# A nanobody against Nevskiaceae cytochrome c

The binder covers a helical surface of a cytochrome c from Nevskiaceae, where acidic side chains lie among alanines, glutamines and larger nonpolar residues. It is a nanobody (VHH) of 115 residues that uses both its CDR loops and its framework at the interface.

Target sequence: MKKIFAIPGLAALGWLSLGWAASEFDMDLMQTVEDTAKDLVSNLSLADGPAAKANIADLDAMLAQVEDHYAQKGDAADAAAIAHDGRSLLGDIGRFVEAGDFDAANAKNSEFSKTCKSCHKVYKKS

Starting binder: QVQLQESGGGLVQAGGSLRLSCAASGSISDDAFMTWYRQAPGKQREWVATMISNGKLLYASSVEGRFTLSRDNAKNTVYLQMNSLKPEDTAVYYCNLHRNRVEYWGQGTQVTVSS

The two are predicted to dock like this:
Amino acid sequence: MKKIFAIPGLAALGWLSLGWAASEFDMDLMQTVEDTAKDLVSNLSLADGPAAKANIADLDAMLAQVEDHYAQKGDAADAAAIAHDGRSLLGDIGRFVEAGDFDAANAKNSEFSKTCKSCHKVYKKS
Amino acid sequence: QVQLQESGGGLVQAGGSLRLSCAASGSISDDAFMTWYRQAPGKQREWVATMISNGKLLYASSVEGRFTLSRDNAKNTVYLQMNSLKPEDTAVYYCNLHRNRVEYWGQGTQVTVSS
Repeated sequence: MKKIFAIPGLAALGWLSLGWAASEFDMDLMQTVEDTAKDLVSNLSLADGPAAKANIADLDAMLAQVEDHYAQKGDAADAAAIAHDGRSLLGDIGRFVEAGDFDAANAKNSEFSKTCKSCHKVYKKS
Repeated sequence: QVQLQESGGGLVQAGGSLRLSCAASGSISDDAFMTWYRQAPGKQREWVATMISNGKLLYASSVEGRFTLSRDNAKNTVYLQMNSLKPEDTAVYYCNLHRNRVEYWGQGTQVTVSS
């Protein structure tokens, strides 16, 4: 019975333990956040400014949804703050992409990835 | 700069259908991020469905299989087709556009599903 990993795509890999947190927020949206973040890494490494800008815009919009959801709950201020911080980092990445500075954009994206890891820990507890 | 107007709400019996429209007062570019939210009285605003900039469609689990997003670029309009409506779908439905880190909201359209 190999059902364990069995759900790499549905398990939302880095989101397995967030399955219960996602009962308060939709799992498909969080999976799309993860997939879009992976696309951003790829597009920044290719120096594809237009594609990276599209990824940043989608991520910012989805994190605004996450921030709004947890701000409305009233007992998950740390989750809302982490989403807010992620949006700030995305703004910085976007400014570097606009300036054509993909080295700085990639470095800032590493900070953004750590924010995603922090979100995992918080959403898991929620 | 961009104005959104929802329409298509109304009163419908359970099991019925409605189509909501969200018309933008300007060109919706291919990088538009469009979302439907809903809010019932006394409840938190709830995410319903999203069309991300590459055309991928996302649905809340409570509506998946019953609601369908679509887009008419010539009319700068996004649609939410709502089928098999239930009383718990009763809410004001809001359209949201994210573009360049700016949010635009419509004023909402009331959907009421009677049992």

Numbering is sequential along each chain and follows no antibody scheme. All structures and binding outcomes here are computed predictions, not measurements.

In the starting model, binder T35 and T50 hydrogen-bond to target Q65, and binder S53 to target D58. Binder F33 rests against target D58, A61 and M62, while binder R45 and R101 form salt bridges with target D68 and D60, respectively. Each mutant is made from the running best, initially this design.

## CDR1 and CDR2 around target T32, D58 and Q65

The predicted effect of L58I with R99Q on binding, judged against the running best, is about neutral. In CDR2, isoleucine lies against target L29 and T32 just as leucine does, and CDR3 position 99 makes no lasting contact as either arginine or glutamine. The starting design stays in place.

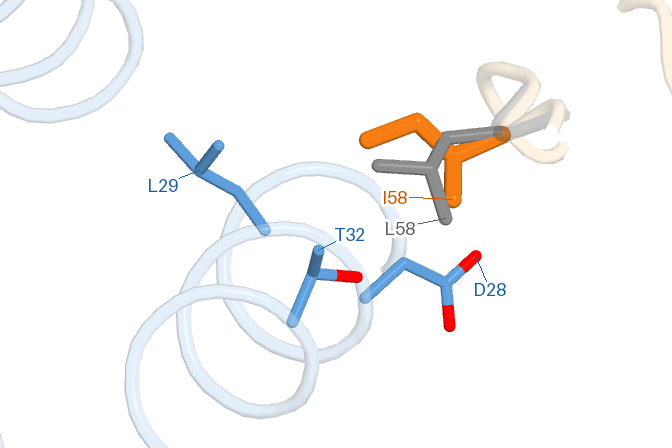
L58I beside target D28, L29 and T32, with the old side chain in gray, the new one in orange and target residues in blue. Only one of the repeated predictions is pictured each time, with dashes for its possible hydrogen bonds; the discussion ignores those that don't recur across predictions.

The mutant with S53F and N54H is worth a look, because it impairs predicted binding. In CDR2, S53 hydrogen-bonds to target D58 through both backbone and side chain, while N54 only grazes it. The mutant cannot be placed reliably on the target. Losing the hydroxyl that suits the carboxylate is a plausible cause, and neither replacement is kept.

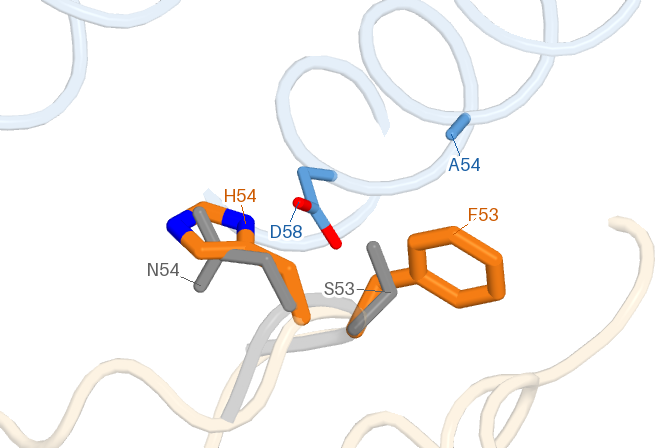
S53F and N54H beside target A54 and D58.

T35K with I52L is annotated as strongly affinity-reducing in the prediction. T35 in CDR1 hydrogen-bonds to target Q65, and I52 in CDR2 brushes target T32 and D58. No dependable complex emerges, and the mutant is dropped. A long, charged lysine may fit poorly where threonine meets Q65, though the two replacements are not tested separately.

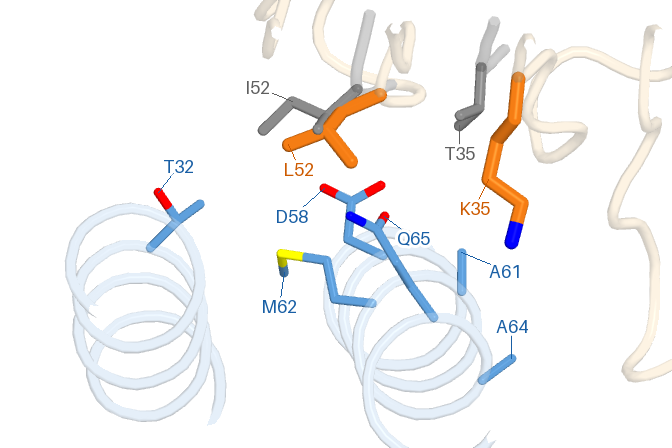
T35K and I52L with target T32, D58, M62 and Q65.

The binder with F33V and S53T is predicted to outbind the running best by a wide margin. In CDR1, valine keeps the phenylalanine's contact with target D58 and A61 but gives up M62. T53 retains the serine's hydrogen bonds to D58 and also packs against it. Elsewhere, binder I52 settles against D58, and framework W47 gains packing and a hydrogen bond with target Q65. Removing the bulky ring may let the binder sit closer, and the threonine methyl may improve the fit, but neither can take sole credit. Both are carried forward in the new running best.

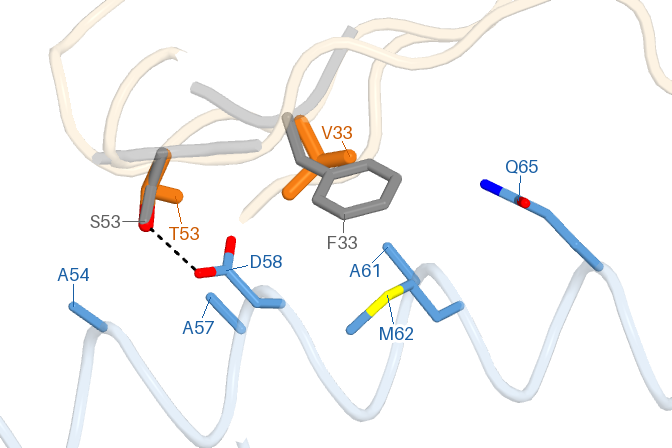
F33V and S53T with target D58, A61, M62 and Q65.

## CDR3 at target D60, and the neighboring loops

Next is the binder carrying L58Q and R101K, which falls far below the running best in predicted binding. Binder L58 rests on target T32. R101 in CDR3 lies against target D60 and G91, forms a salt bridge with D60 and hydrogen-bonds to the backbone of target R87. Lysine keeps the charge but lacks arginine's flat, branched end, and glutamine makes a nonpolar contact polar. Either could matter, but the mutant has no reliable placement to show which, and it is dropped.

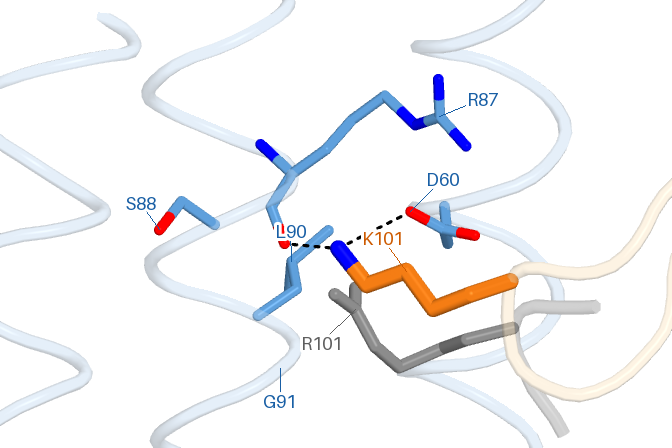
R101K beside target D60, R87, L90 and G91.

The modelled effect of T50S with H98F on binding, judged against the running best, is a large reduction. Position 50 in CDR2 loses its hydrogen bond to target Q65 and only skims A61. In CDR3, H98 hydrogen-bonds to target D60 and packs against D60 and A61, whereas F98 meets target K53, A54 and A57 as the whole binder shifts. Binder W47 also loses its hydrogen bond to Q65, and binder K56 lets go of target T32. These polar contacts may hold the binder in register. Neither replacement is kept.

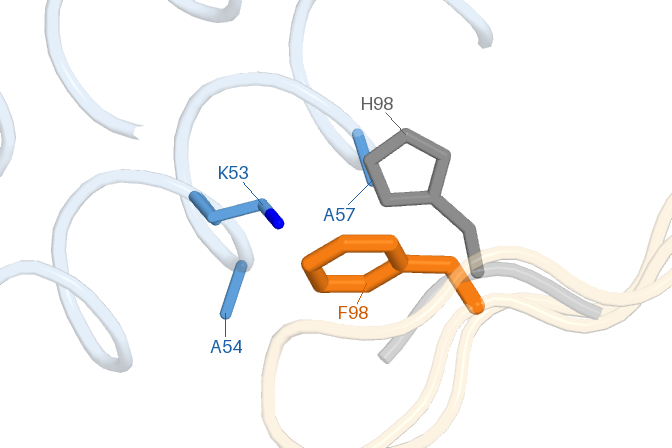
H98F near target K53, A54 and A57, with the old binder laid onto the new pose.

T53S with E103P deserves attention, because it weakens predicted binding. Serine preserves the hydrogen bonds to target D58 but not the threonine's packing. In CDR3, E103 lightly touches target A64 and R87, while proline makes no steady contact. Binder H98 also disengages from target D60, and binder R101 comes near the like-charged target R95. The missing methyl and a proline-altered loop could both contribute, and the running best stands.

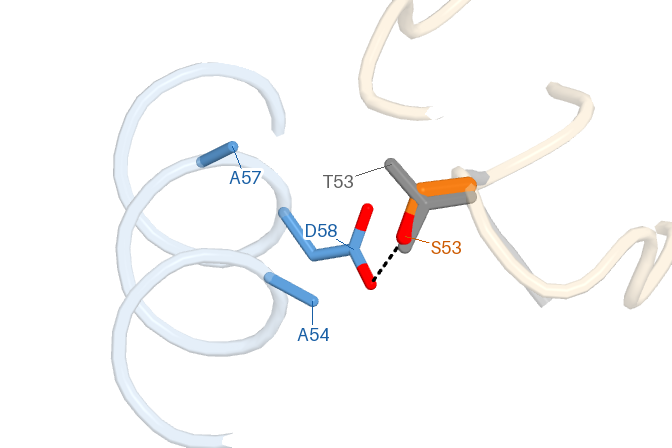
T53S beside target A54, A57 and D58.

T53R with E103Y is annotated as sharply reducing predicted affinity. The new contacts are unknown, because the modelled complex is too uncertain. Arginine might seem a natural partner for target D58, but it is probably too long to reproduce the threonine's close hydrogen bonding. The tyrosine's share is unresolved, and both are discarded.

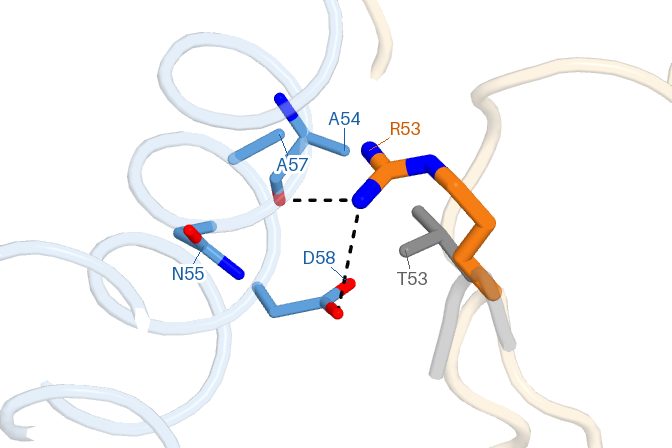
T53R beside target A54, N55, A57 and D58.

The binder with V33L and I52S is expected to underperform the running best by a large margin. V33 sits against target D58 and A61, and I52 against D58 and M62, but the mutant finds no trustworthy position. Leucine may fit the space beside A61 poorly, while serine removes nonpolar cover from M62. Neither is carried forward.

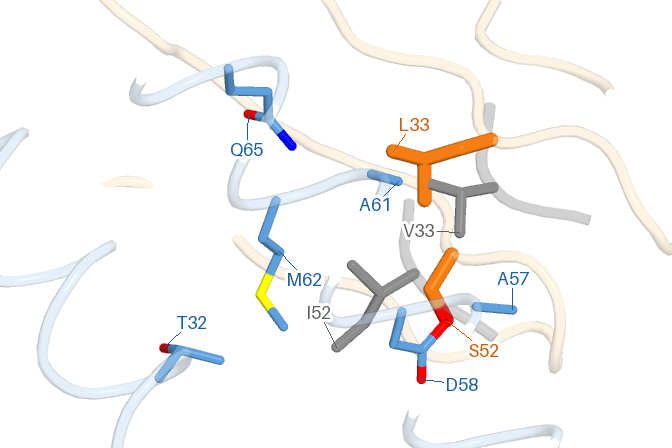
V33L and I52S with target D58, A61 and M62.

The binder carrying K56Y and E103D does far worse than the running best in predicted binding. In CDR2, tyrosine still leans on target T32 but lacks the lysine's hydrogen bond to it. The shorter D103 loses the light contact with target A64 and R87, and binder H98 no longer packs against target D60. These modest changes do not fully explain so large a drop. The mutant is set aside.

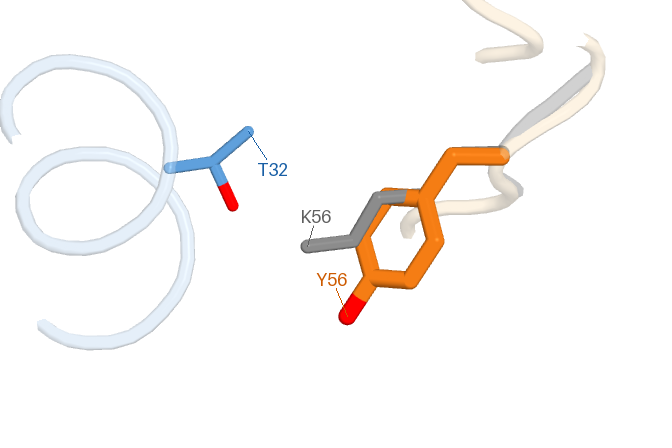
K56Y beside target T32.

The computed effect of T53S with H98F on binding, relative to the running best, is a reduction. Serine again keeps the hydrogen bonds to target D58 without the packing. F98 lies on target A61 and A64, giving up the histidine's hold on D60, and binder K56 loses its packing against target T32. A ring that cannot donate a hydrogen bond probably suits D60 less well, though its cost is not isolated. The running best is unchanged.

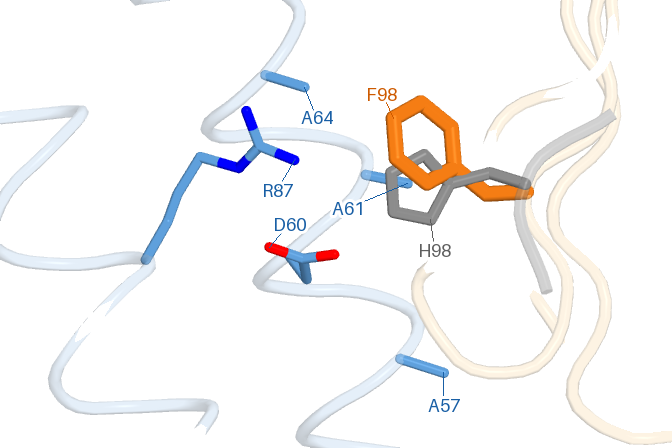
H98F with target D60, A61 and A64.

I52L with R101F is worth a look, because it improves predicted binding. L52 covers target D58 and M62 as isoleucine does. F101 gives up the salt bridge to target D60 and the hydrogen bond to the R87 backbone, but stays against D60 and G91 and reaches target I56 and L90. Binder K56 loses its hydrogen bond to target T32. The new nonpolar packing plausibly outweighs the lost polar bonds, although leucine may contribute too. This mutant becomes the running best, and its tolerance of L52 points to T35K as the likelier problem in the earlier pairing.

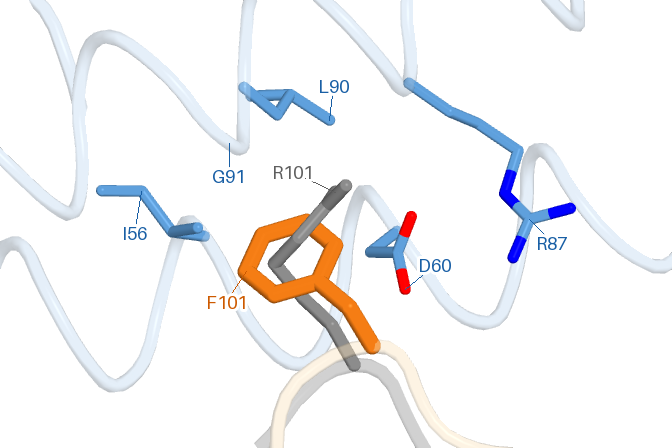
R101F with target I56, D60, R87, L90 and G91.

## CDR2 at target D58 and M62, alongside CDR3

T53Y with Y59W is annotated as affinity-reducing in the model. Y53 keeps the backbone hydrogen bond to target D58, but loses the side-chain bond and packs against target A54 instead. CDR2 position 59 has no stable target contact before or after. The tyrosine hydroxyl probably sits too far out to stand in for that of threonine, and neither replacement is kept.

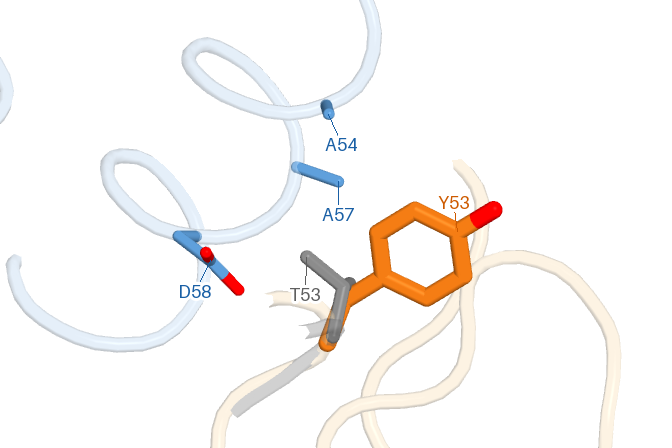
T53Y beside target A54, A57 and D58.

The binder with L52N and H98V is predicted to fall well short of the running best. N52 still touches target D58 but leaves M62, and V98 keeps none of the histidine's contacts with target D60 and A61. Binder T35 also loses its hydrogen bond to target Q65. A new contact between binder F101 and target G94 apparently cannot offset these losses, and the mutant is dropped.

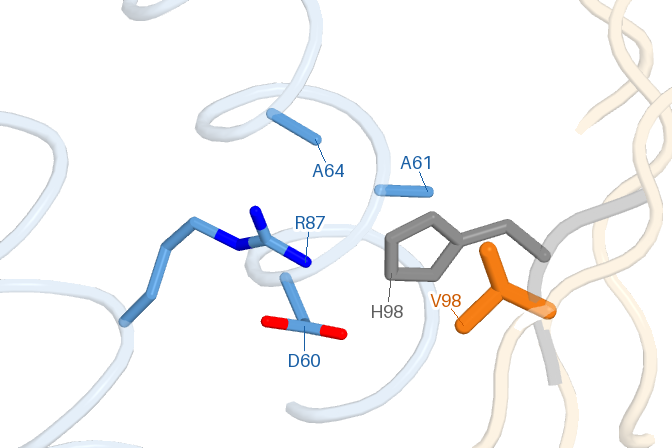
H98V with target D60, A61, A64 and R87.

The binder carrying L52D and F101Y greatly underperforms the running best in modelled binding. D52 loses target M62 and puts a negative charge next to target D58. Y101 stays on target I56, D60 and G91 but no longer contacts L90. Charge repulsion and reduced nonpolar packing are likely causes, despite a new salt bridge between binder E103 and target R87. Neither replacement is kept.

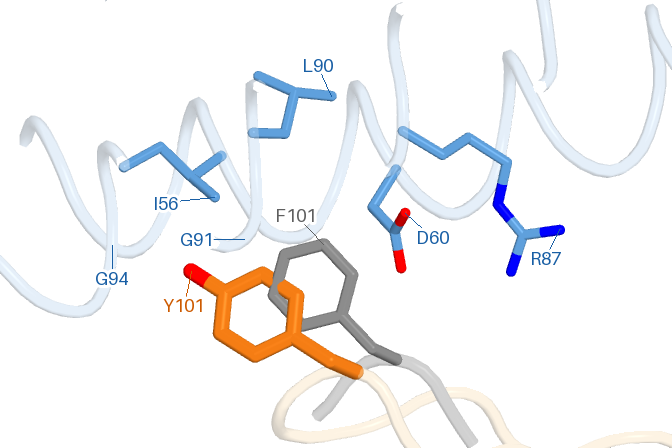
F101Y with target I56, D60, R87, L90 and G91.

## The whole interface

The best design overall carries F33V, I52L, S53T and R101F. It is predicted to bind far better than the starting design, and its interface is modelled with confidence.

Final binder: QVQLQESGGGLVQAGGSLRLSCAASGSISDDAVMTWYRQAPGKQREWVATMLTNGKLLYASSVEGRFTLSRDNAKNTVYLQMNSLKPEDTAVYYCNLHRNFVEYWGQGTQVTVSS

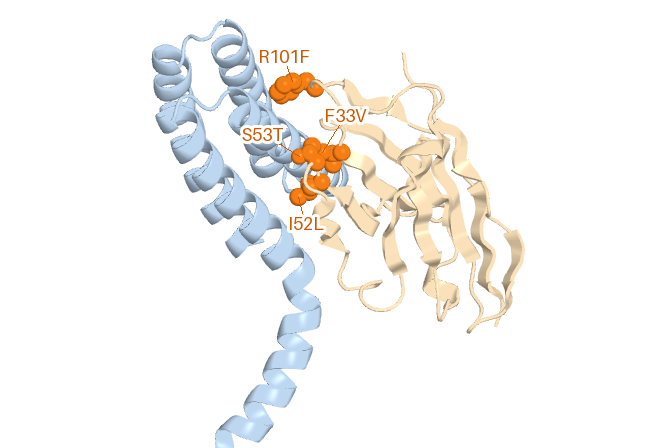
The final complex, with the target in pale blue, the binder in pale orange and side chains that differ from the start as orange spheres.

The predictions favor compact side chains against target D58 and A61: valine at binder position 33, and threonine at 53 for both hydrogen bonding and packing. They favor nonpolar side chains where the target is nonpolar, with leucine or isoleucine at binder 52 over target M62, and phenylalanine at 101 against target I56, L90 and G91.

The favored polar contacts run from binder T35, W47 and T50 to target Q65, and from binder H98 to target D60. Binder K56 and L58 cover target T32, and the framework adds packing on target F25 and the salt bridge from R45 to target D68.

Because the replacements come in pairs, advice on any single position is an inference. With that limit, the predictions argue against bulky residues at binder 53, polar or acidic ones at 52, and replacements that give up the hydrogen bonds to target Q65 or the histidine's bond to D60.